Interviewer: The target is the Rap1a immunity protein domain-containing protein from Marinovum sp.

Target sequence: MKKILTSISLSIFAAQACAMTIDQFEKILTQEEQEFYLVGLADGIVMGNAVNAAFGNPVDMCIPANMTIGGAVVMNSESEKFQAIATTVKFSKEAMRLETNKSNQVAVSVYFGLRRLFPCR

Starting binder: SNKKLYALIFSFFGALDALIVLAERADPKNPKHMQLLGEIIKALYQKIDEIMEEMEKEGFSEEDIQKVKDLLEEGLTEHIEEAIEIIKKKES

Modelled complex:
């Protein structure tokens, strides 16, 4: 646990521009690899939102209760997992397409795009 | 096959990039924000352990397992290709 915390903290501080850009995402990853990446990315973003909600903090986005974005990894049903992956990929790509500058990071583009697609009041 | 390993590795880097975005927005004076980041970091470590366990199951050498672990702990985008190359080499 301390190793990742130390390494990730140093990497974040020293190399904030090192997260994958849209250009890298499109060039390096196959279509299937893009989907795996987006599932992990969306899981992290939505987990942060869910933890804020659980602690009574302001949430960054308000995803409808009948829609599952993120969380596919912990689902027991293959049917539910497939639908969650499909929904996550669909809306992550839609969010990312709101970004026109391909030098921007996928994570930033998806984060802000999801906030625009699923605004809170 | 190594499809599970590919899925775990790519999803790890996706979650790591989510941590980067959330960390950039976190208020360091807010202990709830720091707790959230800590939970995500813990989940990333658990994912690394899962990847190492899967590599053991697939018969990778201790040397290759350690190389992949080091690449994941460094967490840079260029480390994705390097980690995947180690996995692909065993397949050939």
């Amino acid at each position: 646990m301390k190793k990742i915390l130390t390494s990730i903290s140093l990497s974040i501080f020293a190399a904030q521009a090192c997260a994958m850009t849209i250009d890298q995402f499109e060039k390096i990853l196959t279509q299937e690899e893009q989907e795996f990446y987006l599932v992990g990315l969306a899981d992290g973003i939505v987990m942060g939102n869910a933890v804020n909600a659980a602690f009574g903090n302001p949430v960054d986005m308000c995803i409808p209760a009948n829609m599952t974005i993120g969380g596919a990894v912990v689902m027991n049903s293959e049917s539910e997992k497939f639908q969650a992956i499909a929904t996550t990929v669909k809306f992550s790509k839609e969010a990312m397409r709101l970004e026109t500058n391909k030098s921007n990071q996928v994570a930033v583009s998806v984060y802000f795009g999801l906030r625009r697609l699923f605004p809170c009041r | 096959s190594n499809k599970k390993l590919y899925a775990l590795i790519f999803s790890f880097f996706g979650a790591l990039d989510a941590l980067i975005v959330l960390a950039e927005r976190a208020d360091p004076k807010n202990p709830k924000h720091m707790q959230l980041l800590g939970e995500i970091i813990k989940a990333l470590y658990q994912k690394i352990d899962e990847i190492m366990e899967e590599m053991e199951k697939e018969g990778f050498s201790e040397e290759d397992i350690q190389k992949v672990k080091d690449l994941l702990e460094e967490g840079l985008t260029e480390h994705i290709e390097e980690a995947i190359e180690i996995i692909k080499k065993k397949e050939s």

All structures and binding effects here are computed, not measured.

The first candidate edits the binder from A to S at position 23 and I to T at 80. A23 grazes target I12, and I80 grazes target M20. Does binding rise?

Designer: No, it is predicted to stay about flat. S23 still grazes target I12, while T80 makes no steady contact. Binder K88 gains a salt bridge to target E33, but binder V21 loses target Y111, among other exchanges that may cancel out. We keep the starting design.

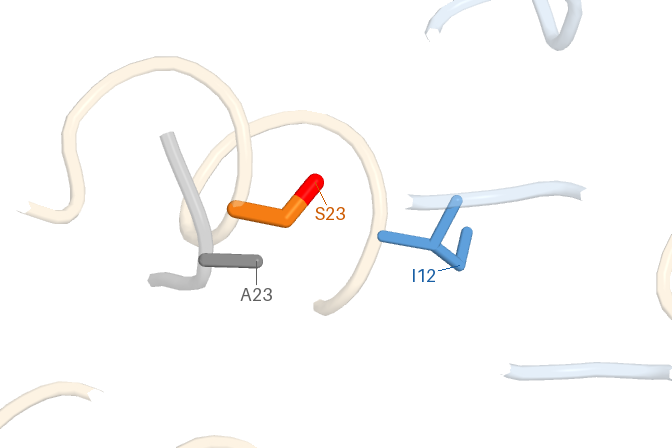
A to S at binder position 23 beside target I12, with the old side chain gray, the new one orange and target residues blue. Here and below, any dashes link polar atoms that lie close in one sampled model; the text goes by what most predictions agree on, which may be fewer bonds.

Interviewer: Take L to K at 16 and A to K at 18. L16 brushes target I8, and A18 packs against target L41 and G44. True or false: this costs binding.

Designer: True, the predicted loss is large, and no reliable pose emerges. Both edits bring long, charged side chains to nonpolar surface, where shedding water is probably costly. Either could be responsible.

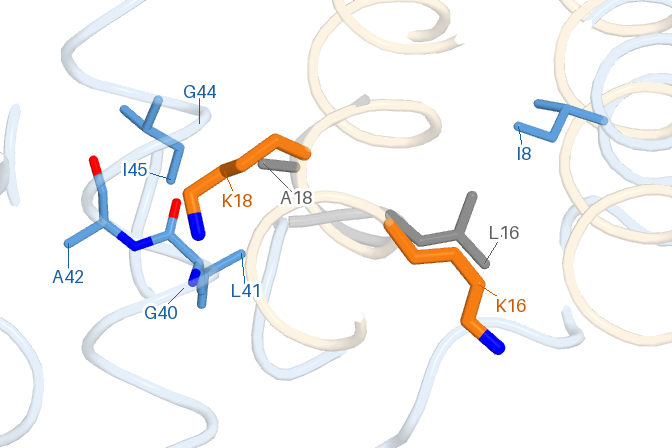
K at binder positions 16 and 18, overlaid on the earlier pose near target I8, L41 and G44.

Interviewer: Does binding improve with V to W at 21 and I to L at 80? V21 sits against target A107, V108 and Y111, while I80 just reaches target M20.

Designer: No, modelled binding is far worse, and the binder's placement is uncertain. Tryptophan may be too large for a site that accommodates valine, though its effect isn't separated from the other edit.

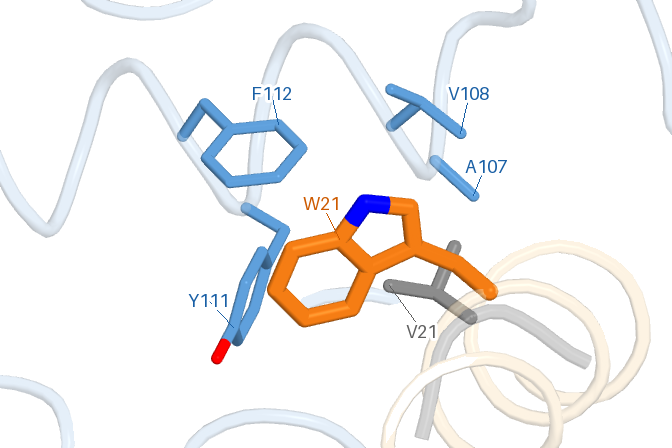
V to W at binder position 21, overlaid on the earlier pose near target A107, V108 and Y111.

Interviewer: Consider G to Y at 14 and A to V at 18. G14 lies lightly against target Y37, G40 and L41, and A18 rests on target L41 and G44. Determine whether binding rises.

Designer: It falls steeply in the prediction, with no dependable pose. Glycine and alanine on facing helices let the backbones approach closely, so larger side chains could wedge them apart, even nonpolar ones.

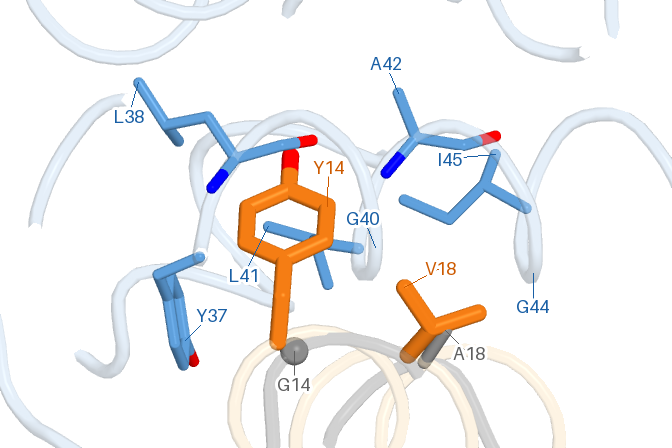
Y at binder position 14 and V at 18, overlaid on the earlier pose near target Y37, G40, L41 and G44.

Interviewer: Now A to E at 15 and A to R at 18. A15 skims target G40 and L41, next to A18's contact with target L41 and G44. True or false: binding suffers.

Designer: True, it is expected to suffer badly, and the complex is poorly defined. This tight, uncharged patch probably has little room for bulk or charge. Every replacement of A18 so far fares badly, although each comes with another edit.

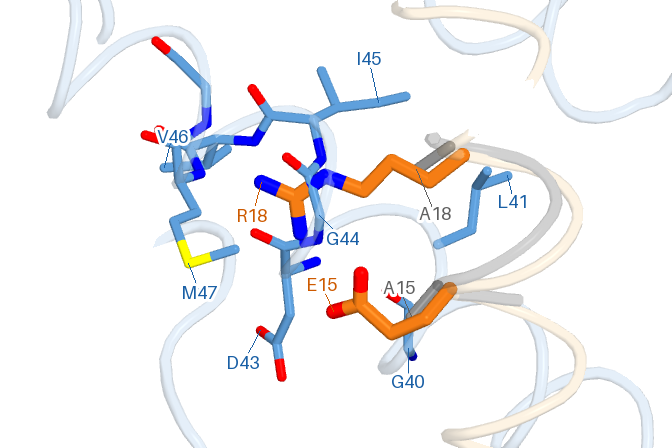
E at binder position 15 and R at 18, overlaid on the earlier pose near target G40, L41 and G44.

Interviewer: What about K to W at 42, A to S at 43 and Y to F at 45? Only A43 has a contact, a faint one with target M47. Does binding improve?

Designer: No, predicted binding is worse, and the pose is unreliable. The old contacts are too sparse to explain that.

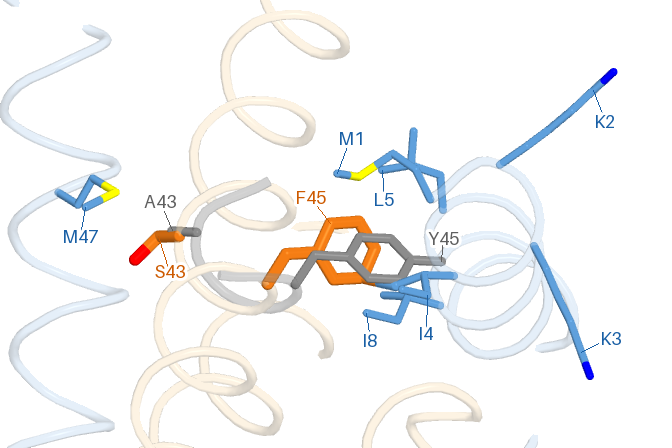
S at binder position 43 and F at 45, with target I4, L5, I8 and M47.

Interviewer: Next come Y to H at 6, D to E at 17 and Q to N at 35. Y6 grazes target F36, and Q35 leans on target F55. D17 packs against target A19 and Y37, hydrogen bonding to Y37 and the target's M20 backbone. Does binding rise?

Designer: No, computed binding drops sharply, with no trustworthy placement. Glutamate keeps the charge but is longer, which could misalign those hydrogen bonds. The other edits may contribute too.

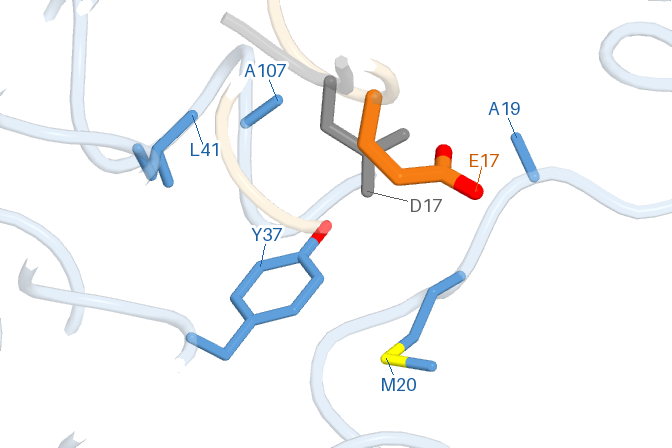
D to E at binder position 17 near target A19, M20 and Y37.

Interviewer: Take K to F at 3, A to G at 7 and D to P at 17. K3 forms a salt bridge with target E32, A7 touches target F36, and D17 bonds to target M20 and Y37. True or false: this costs binding.

Designer: True, a great deal by prediction, and the pose is unresolved. The new side chains cannot make those polar bonds, and glycine and proline both tend to destabilize helices, so several causes are plausible.

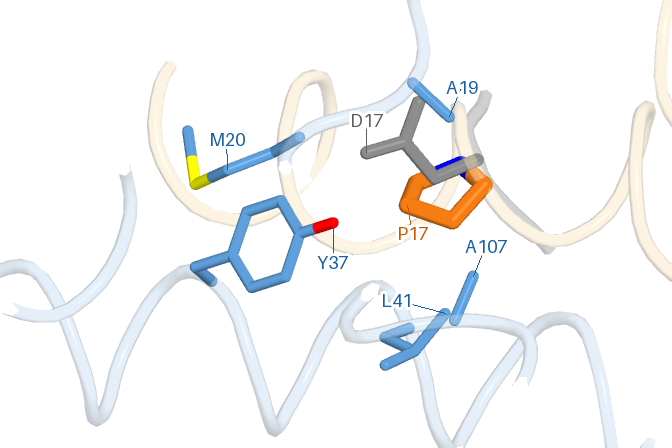
D to P at binder position 17, overlaid on the earlier pose near target A19, M20 and Y37.

Interviewer: Do L to M at 19 and E to F at 73 improve binding? L19 has no steady target contact, and E73 only brushes target S7.

Designer: No, they are predicted to be roughly neutral. Neither new residue holds a contact. The pose shifts, bringing binder Y6 onto target I4 and E33 but breaking binder D17's bond to the target's M20 backbone. Gains and losses seem to balance, and we keep the starting design.

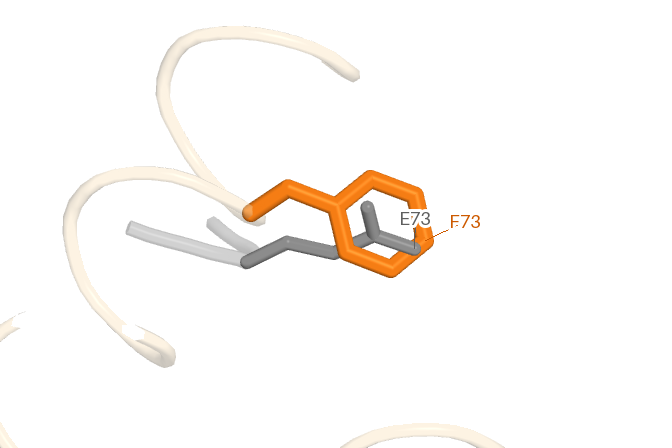
E to F at binder position 73, with the old binder overlaid on the new pose.

Interviewer: Consider I to F at 48 and T to E at 77. I48 makes no lasting target contact. T77 packs against target M20 and hydrogen bonds to the backbone of target C18 and M20. Determine whether binding rises.

Designer: It falls in the model, and the placement is doubtful. Glutamate cannot donate a hydrogen bond as threonine's hydroxyl can, which may matter here. The phenylalanine might also disturb the binder's own packing.

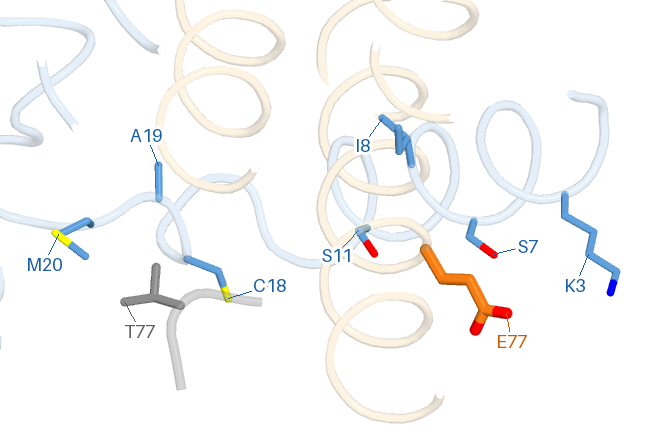
T to E at binder position 77, overlaid on the earlier pose near target C18, A19 and M20.

Interviewer: Now G to I at 14 and E to A at 73. G14 lies close to target Y37, G40 and L41, and E73 grazes target S7. True or false: binding is lost.

Designer: True, the expected loss is large, with no convincing pose. An earlier candidate replaces E73 with little net effect, while both that enlarge G14 fare badly. That suggests crowding at position 14.

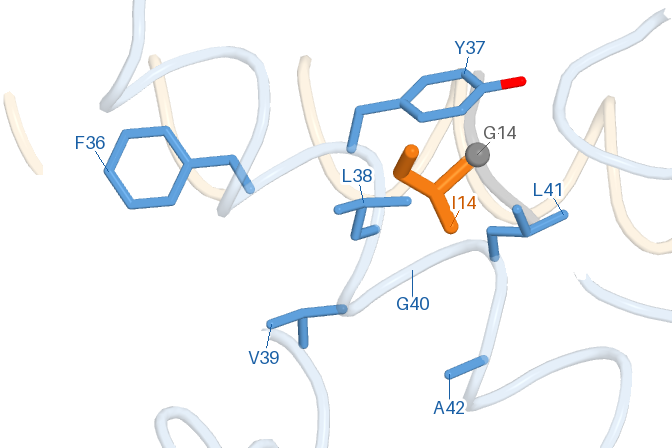
G to I at binder position 14, overlaid on the earlier pose near target Y37, G40 and L41.

Interviewer: Does binding improve with K to D at 32 and E to A at 78? K32 rests against target F55 and N57, and E78 has no steady contact.

Designer: Yes, predicted binding is far better. D32 keeps target F55 and hydrogen bonds to target N57, while A78 makes no steady contact. The pose shifts: binder Y6 gains target E33 and F36, and binder L22 gains target G48, though binder Q35 leaves target F55 and binder D17 loses its backbone bond. A shorter residue at 32 may seat better, but alanine could also help by favoring the helix. This becomes the best design so far.

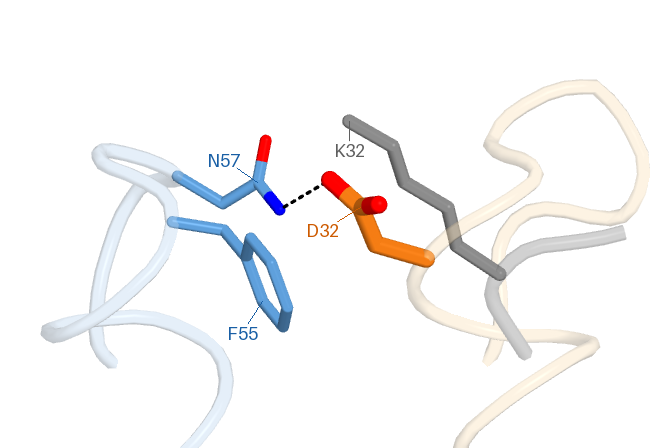
K to D at binder position 32 beside target F55 and N57.

Interviewer: On that design, take K to Y at 3, A to S at 7 and F to Y at 60. K3 now only grazes target E32, A7 touches target F36, and F60 packs against target I4. Does binding rise?

Designer: No, it stays about level in the prediction. Y3 and S7 both meet target F36, and Y60 contacts target K2 instead. Binder D17 regains its backbone bond, while binder Y6 loses target E33. It looks like an even trade, and these edits aren't kept.

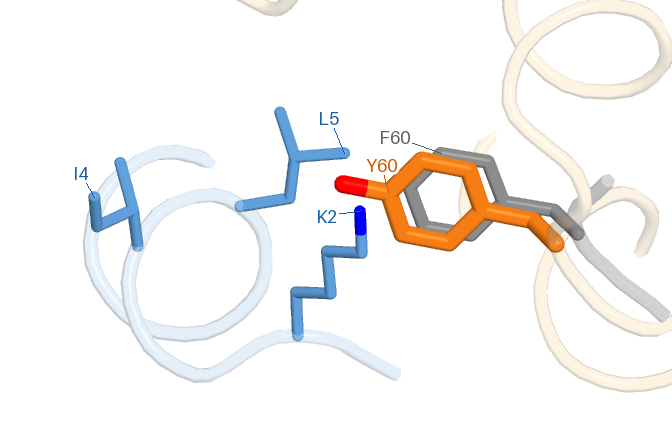
F to Y at binder position 60 near target K2, I4 and L5.

Interviewer: Next are K to R at 3, Q to F at 35 and E to K at 56. K3 brushes target E32, and the other two have no steady contact. True or false: this costs binding.

Designer: False; it is predicted to gain binding. R3 forms a salt bridge with target E32 and packs against target F36, F35 meets target F55, and K56 stays unengaged. Arginine's reach and the pairing of aromatic rings plausibly help, though neither is tested alone. All three edits carry forward.

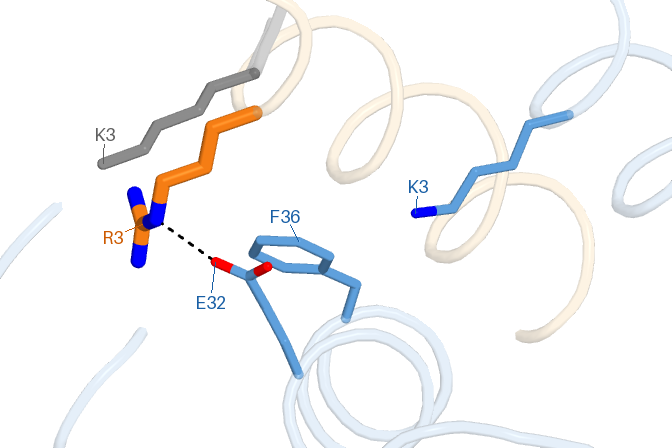
K to R at binder position 3 near target E32 and F36.

Interviewer: Do A to L at 7 and D to V at 32 improve binding? A7 touches target F36. D32 packs against target F55 and hydrogen bonds to target N57.

Designer: Yes, modelled binding improves. L7 stays on target F36, and V32 packs against target F55 and N57. The hydrogen bond at 32 goes, as does one from binder H33 to target N52. More nonpolar surface against the target's phenylalanines probably outweighs those losses. This is now the best design so far.

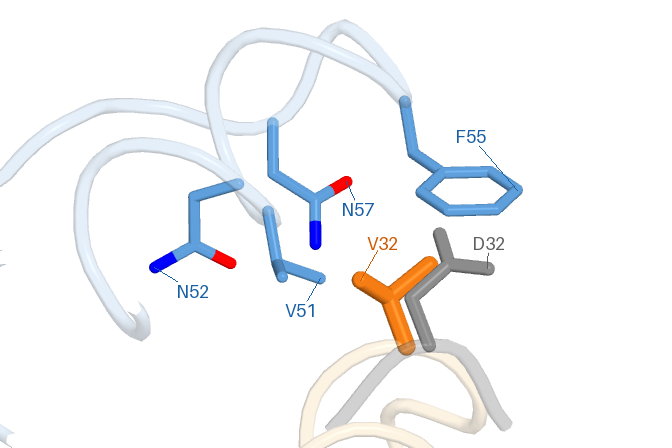
D to V at binder position 32 near target F55 and N57.

Interviewer: Consider E to P at 24 and F to M at 35. E24 skims target Q105 and V108, and F35 rests on target F55. Determine whether binding rises.

Designer: It is predicted to fall sharply. P24 has no steady contact, while M35 reaches target V51, N52 and F55. Binder A18 loses target L41, and binder N30 loses its hydrogen bond to target N57. Proline may distort the first helix, though losing the aromatic ring could also matter.

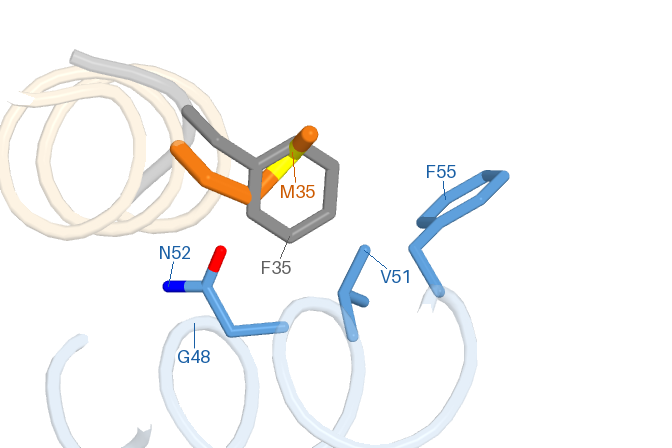
F to M at binder position 35 near target V51, N52 and F55, with the old binder overlaid on the new pose.

Interviewer: Which design is best overall?

Designer: The one carrying R3, L7, V32, F35, K56 and A78. Its predicted binding is far better than the start's, and its interface is modelled with confidence.

Final binder: SNRKLYLLIFSFFGALDALIVLAERADPKNPVHMFLLGEIIKALYQKIDEIMEEMKKEGFSEEDIQKVKDLLEEGLTAHIEEAIEIIKKKES

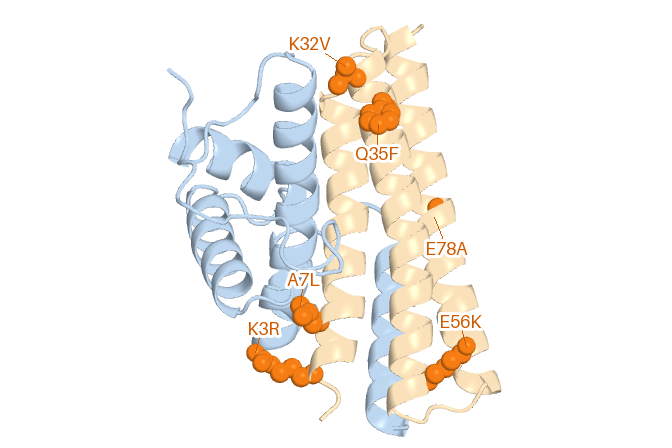
The final complex, with the target pale blue, the binder pale orange and side chains that differ from the start as orange spheres.

Interviewer: What does this target want from a binder?

Designer: The predictions favor a close-fitting first helix, with small residues at binder positions 14, 15 and 18 facing target G40, L41 and G44. They favor keeping binder D17 for hydrogen bonds to target M20 and Y37, and binder V21 against target A107, V108 and Y111. Binder F10, F13 and L36, never edited, supply further packing.

Around target F36, they favor leucine at binder position 7 and arginine at 3, which also pairs with target E32. At target F55, they favor a compact nonpolar residue at binder position 32 and an aromatic ring at 35.

They disfavor bulk or charge on the tight central face, and proline in the first helix. Since every candidate combines edits, each single-position preference remains an inference.